Interviewer: The target is an HPt domain-containing protein from Ferruginibacter: MYEAPITIDLSYLYSLTGGDKTFEHMLLTSTVMEVDIMVSGLKAAWESEEPAGIRKYAHSLVSVSAIAGMQQVEGWSRIIDQDFADGKFHPELTELVDNIIASWPAAKSQLEAVIADATSEAGISD

The starting nanobody, numbered sequentially, is: QVQLVESGGGLVQPGRSLRLSCAASGYTFRPVVMAWYRQAPGKQRELVASIVLSGDTYYADSVKGRFTISRDNGKNTVYLQMNSLKPEDTAVYYCNVDGRDYWGQGTQVTVSS

Computed backbone of the complex, before any changes:
């Protein structure tokens, strides 16, 4: 599976946190965890050809991908959620699903780097 | 369509407690972050507290140790327990979901001796 390039723009997330590094760290960490869960669920549902699961995880990805700054993932997820809600398996979704799944590893690494910077600036220690 | 209904405000003496609640309806997604803001007359709206899906919380310094935010994900409802209220807490309190530009009427909290 090839990585699909996406742009991450965290301006929405930063508008929520107002520049507070503690809040930024919390929100990024929570959001990365949620996207990881939802991408894994989408992959499993796709492999099992389960239309309800495919739609469920695409629906769940819309808001969380937007907050994570992944507007392309938000867009792909919206198409799956809204345009393919007939309860049937649609093989023509392969490109959209593959793009979501393939984009996540690199996007996750970028977000984790931002989390590491936020941890240093906030003075958070575990 | 999207409606946010805040409740639980009132007039109380300093040192007393109030519990605010806010129900979000018509928002089709599970909120990733729910928050309380407040706005005093002549001031900008400011973030008071926020809570994410995992239950992790953030508080403004002015309310730490006195206010507690919580959420009920099954009802898309957020709560704010406000203890040890001070006159400086007087404001209209608004809830928010995911930082979207959807706002209710708010609920007035007045702390006065």
């Amino acid at each position: 599976m090839y990585e699909a390039p996406i742009t991450i723009d965290l301006s929405y997330l930063y508008s929520l946190t107002g520049g507070d590094k503690t809040f930024e760290h919390m929100l990024l960490t929570s959001t990365v965890m949620e996207v990881d869960i939802m991408v894994s669920g989408l992959k499993a549902a796709w492999e099992s050809e389960e239309p309800a699961g495919i739609r469920k995880y695409a629906h769940s990805l819309v808001s969380v991908s937007a907050i994570a700054g992944m507007q392309q993932v938000e867009g792909w997820s919206r198409i799956i959620d809204q345009d393919f809600a007939d309860g049937k398996f649609h093989p023509e979704l392969t490109e959209l699903v593959d793009n979501i799944i393939a984009s996540w590893p690199a996007a996750k690494s970028q977000l984790e780097a931002v989390i590491a910077d936020a941890t240093s600036e906030a003075g958070i220690s575990d | 369509q999207v409606q946010l209904v805040e409740s639980g405000g009132g007039l109380v003496q300093p040192g007393r407690s109030l519990r605010l609640s806010c129900a979000a309806s018509g928002y089709t997604f599970r909120p990733v972050v729910m928050a309380w803001y407040r706005q005093a007359p002549g001031k900008q709206r400011e973030l008071v507290a926020s809570i994410v899906l995992s239950g992790d919380t953030y508080y403004a310094d002015s309310v730490k140790g006195r206010f507690t935010i919580s959420r009920d994900n099954g009802k898309n409802t957020v709560y704010l327990q406000m203890n040890s209220l001070k006159p400086e807490d007087t404001a209209v309190y608004y809830c928010n979901v995911d930082g979207r530009d959807y706002w209710g009427q708010g609920t007035q909290v007045t702390v006065s001796s």

Designer: All structures and binding effects here are computed predictions, not laboratory measurements.

Interviewer: In the binder's CDR3, D98 makes a backbone hydrogen bond with target Y12 and touches I67, while G99 grazes target L16. Do D98I and G99F leave affinity intact?

Designer: No, predicted affinity drops sharply. No reliable pose emerges, so contacts cannot explain why.

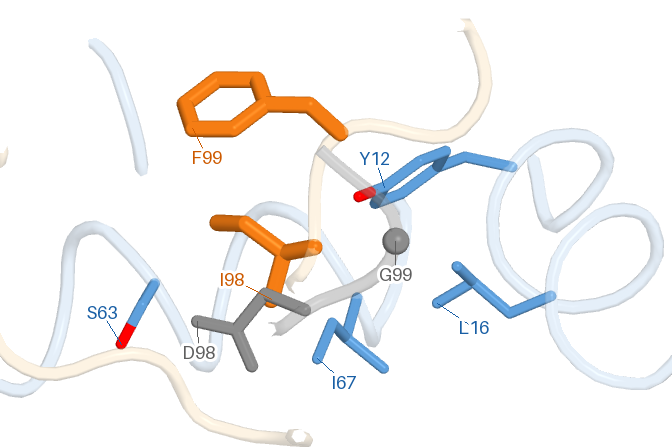
D98I and G99F, with old side chains gray, new ones orange, and target Y12, L16, S63 and I67 blue. Only one of the repeated predictions is pictured each time, with dashes for its possible hydrogen bonds; a bond that most other predictions lack is treated as absent in the text.

Interviewer: Binder R100 sits near the target's similarly charged R78. Would D98Y with R100L be preferred over the template, our best design so far?

Designer: No, the template is predicted to bind better. Y98 meets target L16 and I67, but L100 finds no steady partner. Contacts lost elsewhere may outweigh any relief from repulsion.

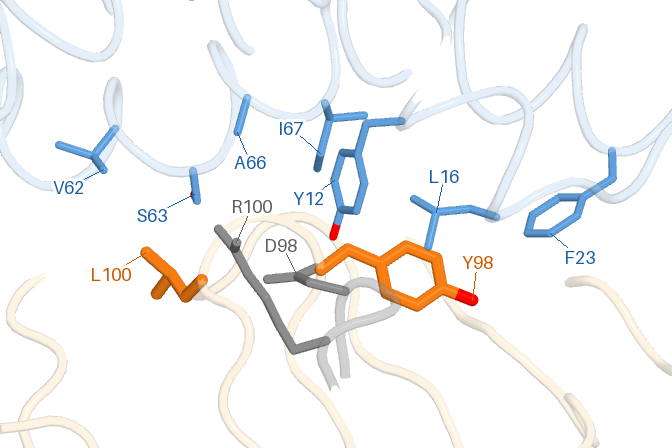
D98Y and R100L with target Y12, L16 and I67.

Interviewer: CDR1's V32 rests against target V64 and I67, and CDR2's D56 against target M26. How would you classify V32P with D56Y?

Designer: Strongly affinity-reducing in the prediction, with no dependable pose. Proline may distort CDR1, though its effect isn't isolated.

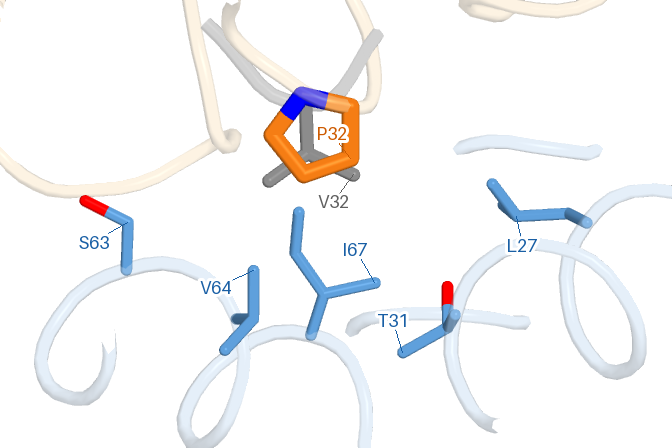
V32P with target S63, V64 and I67.

Interviewer: Binder V32 and D98 both touch target I67. Is binding impaired by V32I with D98F?

Designer: Yes, predicted binding is severely impaired. Yet I32 adds target T31 and E34, and F98 keeps the aspartate's contacts, so the loss is unexplained.

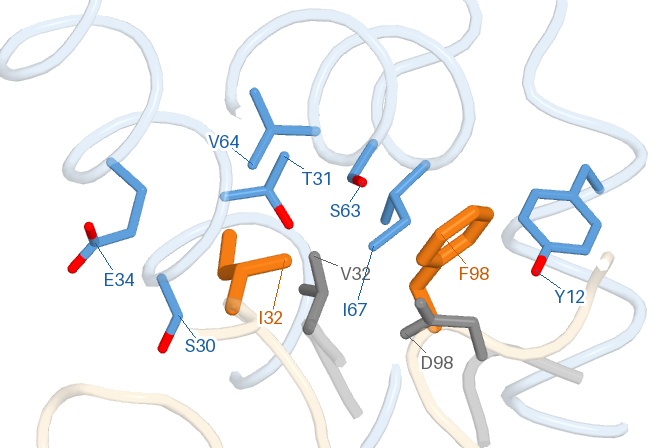
V32I and D98F with target Y12, T31, E34 and I67.

Interviewer: CDR1's R30 has no steady partner, while CDR2's Y58 hydrogen-bonds to target D20 and lies against F23 and M26. Do R30S and Y58W leave affinity intact?

Designer: Predicted affinity actually increases, and both edits enter the template. W58 keeps target D20 and F23, and binder S30 brushes target H59, S60 and S63. Tryptophan's broader ring, which still donates a hydrogen bond, may help, as may the smaller serine.

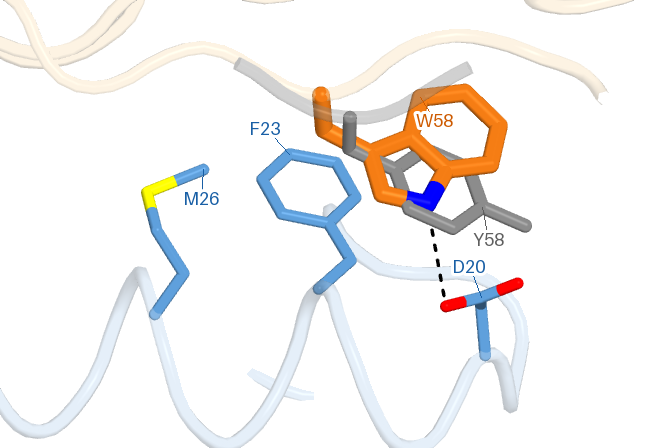
Y58W with target D20, F23 and M26.

Interviewer: CDR1's V33 touches target L27, and W58 bonds to target D20. Would V33I with W58F be preferred?

Designer: No, the template is expected to bind far better. I33 only grazes target L27 and I67. F58 still meets target D20 and F23, but its ring cannot donate the hydrogen bond, which may contribute.

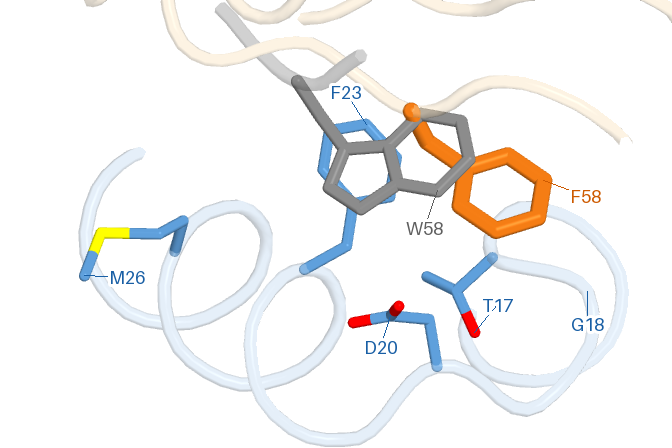
W58F with target D20, F23 and M26.

Interviewer: How would you classify W58K with D98Q, at the binder positions bonded to target D20 and Y12?

Designer: As modelled, strongly affinity-reducing, without a trustworthy pose. A positive charge that could pair with target D20 apparently isn't enough in this combination.

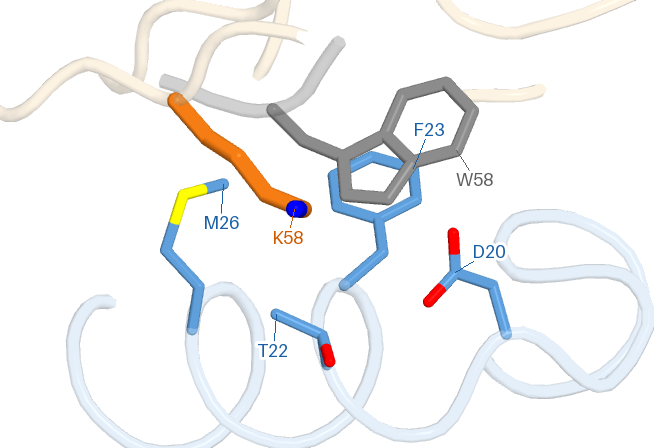
W58K with target D20, F23 and M26.

Interviewer: CDR1's Y27 skims target S63, and binder R100 remains near target R78. Is binding impaired by Y27L with R100K?

Designer: Not at all; predicted binding is enhanced, and both edits join the template. Binder L27 has no steady partner, K100 brushes target Y12, and binder S30 gains a hydrogen bond to target H59. That bond or reduced repulsion could explain the gain, but neither edit is isolated.

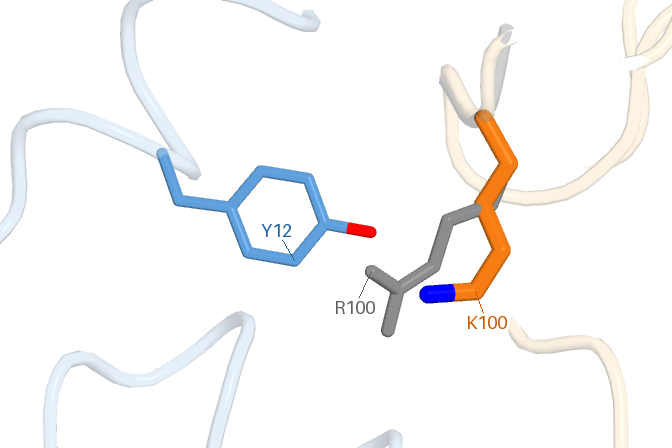
R100K with target Y12.

Interviewer: Binder D98 still bonds to target Y12, with G99 near target L16. Do D98N and G99Y leave affinity intact?

Designer: No, computed affinity falls steeply. N98 keeps the backbone bond and touches target I67, while Y99 hardly reaches target Y12. Binder S30 loses its bonds to target H59 and S63, suggesting a disturbance reaching CDR1.

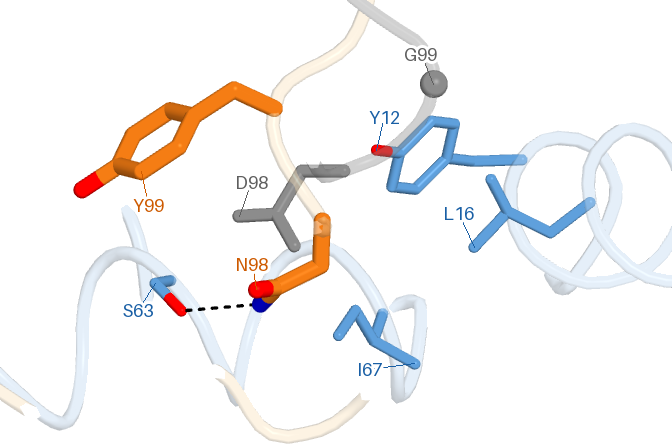
D98N and G99Y with target Y12, L16 and I67.

Interviewer: CDR1's T28 grazes target H59, and CDR2's V52 sits against target M26 and S30. Would T28V with V52A be preferred?

Designer: No, the prediction strongly favors the template and gives this design no reliable pose. Alanine may be too small to cover that stretch of helix.

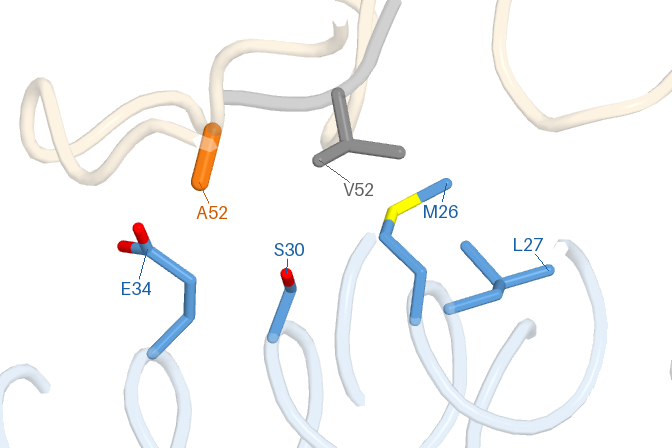
V52A with target M26 and S30.

Interviewer: Binder V33 meets target L27, while W58 covers target D20, F23 and M26. How would you classify V33F with W58Y?

Designer: Strongly affinity-reducing, by prediction. F33 keeps target L27, and Y58 keeps target F23 and M26 but misses D20. Tyrosine makes that bond in the starting design, so bulky F33 may be shifting the fit.

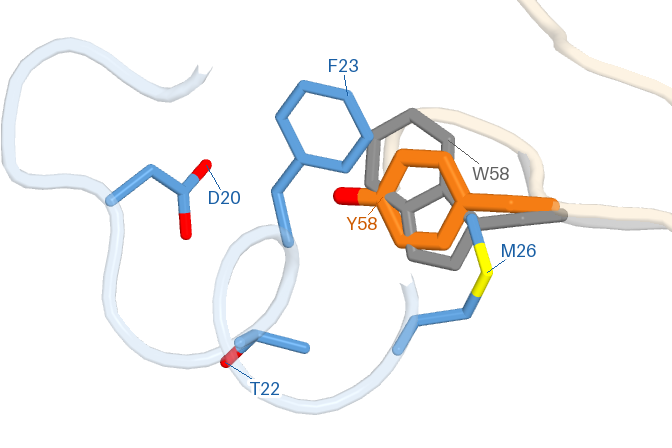
W58Y with target D20, F23 and M26, the old binder laid onto the new pose.

Interviewer: Binder S30 bonds to target H59 and S63, and CDR2's S50 touches target F23. Is binding impaired by S30H with S50I?

Designer: Yes, modelled binding is greatly impaired. H30 keeps only the backbone bond to target S63. I50 still meets target F23, but binder W58 loses target D20, perhaps because isoleucine crowds their shared patch.

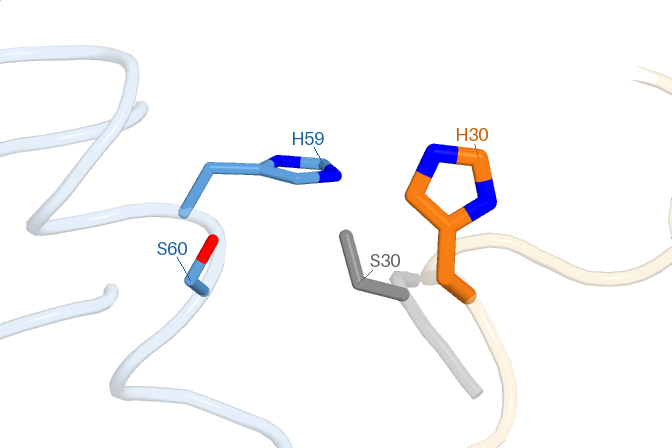
S30H with target H59 and S60.

Interviewer: Do V33F and D98F, replacing the binder's partners for target L27 and Y12, leave affinity intact?

Designer: No, predicted affinity drops heavily. F33 adds target F23, F98 meets target S63, and K100 takes over the backbone bond to target Y12. The added bulk may displace binder S30, which loses its hydrogen bonds.

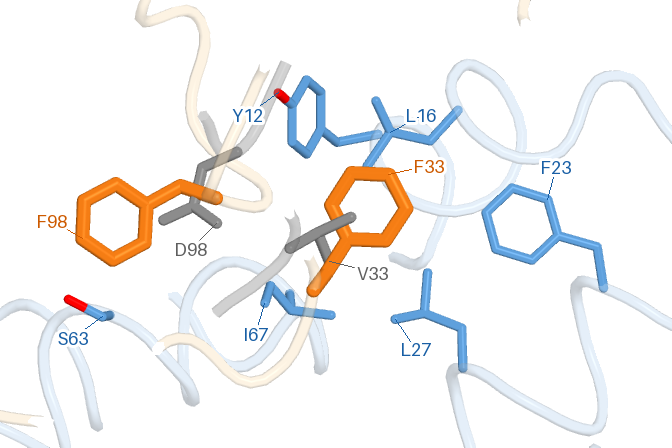
V33F and D98F with target Y12, F23, L27 and S63.

Interviewer: Binder D56 and W58 both lean on target M26. Would D56F with W58N be preferred?

Designer: No, the template's predicted binding is far better. The pose changes: F56 lies against target L27, S30, T31, E34 and V64, while N58 touches target M26 and bonds to target S30. These contacts apparently cannot replace the original arrangement.

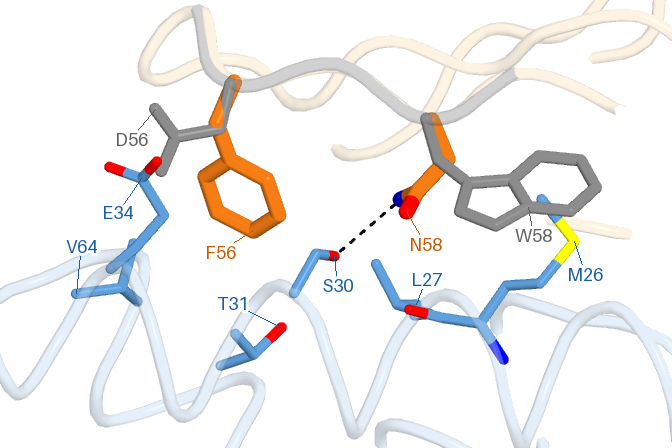
D56F and W58N with target M26, S30 and E34, the old binder laid onto the new pose.

Interviewer: Binder S30 bonds to target H59 and S63, and V32 contacts target S63, V64 and I67. How would you classify S30N with V32G?

Designer: About neutral in the prediction, so the template stays. N30 touches target H59 and bonds to S60, while G32 makes a backbone bond with target S63. New hydrogen bonds from binder L53 and S54 to target E34 may offset lost nonpolar contact.

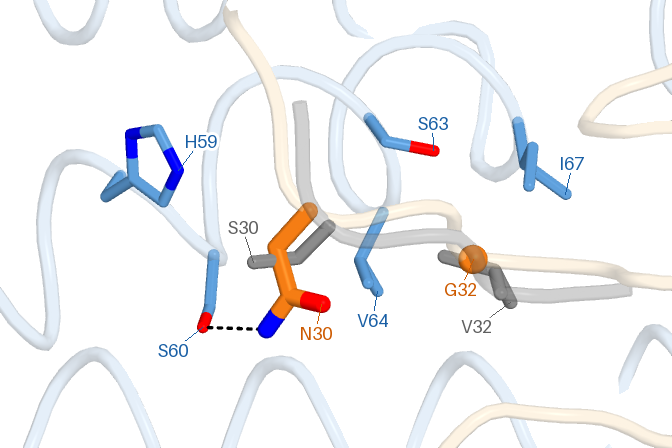
S30N and V32G with target H59, S60 and S63.

Interviewer: CDR2's S54 skims target S30 and E34, while W58 holds target D20, F23 and M26. Is binding impaired by S54A with W58V?

Designer: Yes, predicted binding is much weaker, and the pose is uncertain. Valine lacks tryptophan's reach and side-chain hydrogen bond, a plausible contributor.

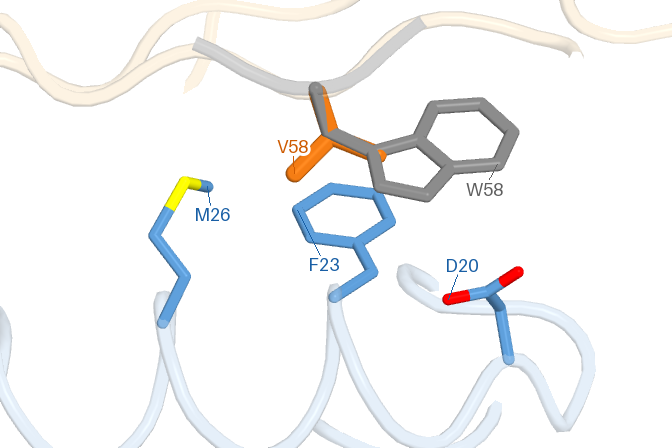
W58V with target D20, F23 and M26, the variant laid onto the earlier design's pose.

Interviewer: Binder V32 meets the target helix carrying V64, and V52 the one carrying M26. Do V32P and V52P leave affinity intact?

Designer: No, computed affinity drops sharply, with no credible pose. Proline restricts the backbone and removes its amide hydrogen, possibly deforming either loop.

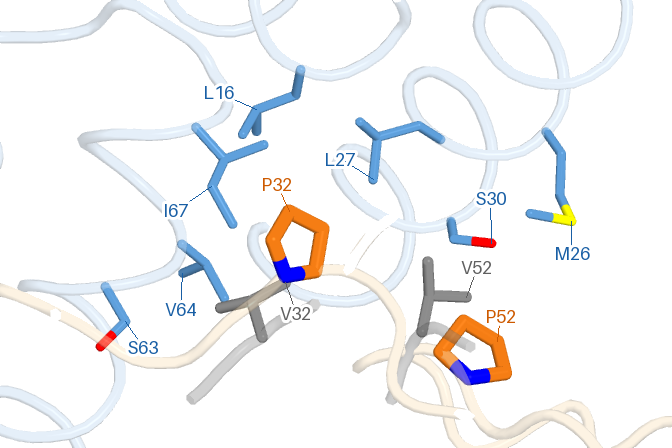
V32P and V52P with target M26, S30, V64 and I67.

Interviewer: Which design is best overall?

Designer: The one carrying Y27L, R30S, Y58W and R100K. It is predicted to bind far better than the start, with a confidently modelled interface: QVQLVESGGGLVQPGRSLRLSCAASGLTFSPVVMAWYRQAPGKQRELVASIVLSGDTWYADSVKGRFTISRDNGKNTVYLQMNSLKPEDTAVYYCNVDGKDYWGQGTQVTVSS

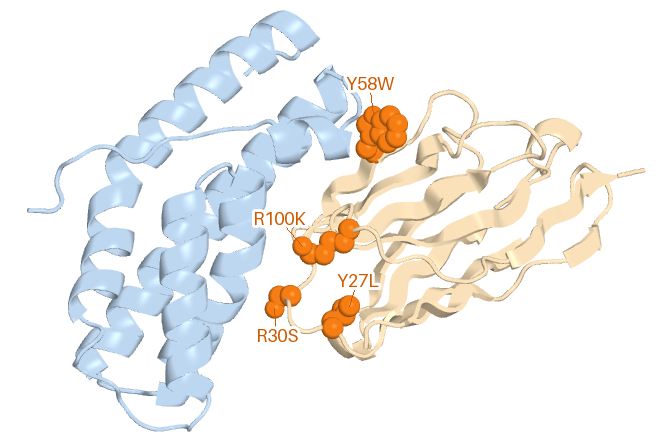
The final complex, target pale blue and binder pale orange, with side chains changed from the start as orange spheres.

Interviewer: What does this target want from a binder?

Designer: The predictions favor an aromatic hydrogen-bond donor at binder position 58, with tryptophan bonding to target D20 and covering F23 and M26. They favor a small polar residue at binder position 30, facing target H59 and S63. Compact valines at binder positions 32, 33 and 52 fit against the helices, although glycine at 32 is tolerated alongside N30. Binder L47 and S50 also meet target F23, D98 keeps a backbone bond with target Y12, and lysine at 100 is favored together with leucine at 27.

Because edits come in pairs, individual preferences remain inferences. The predictions disfavor designs that replace binder W58 or D98, enlarge V33, put aromatic rings at 99, or introduce proline at 32 or 52. Extra hydrophobic contact alone is a poor guide to better predicted binding.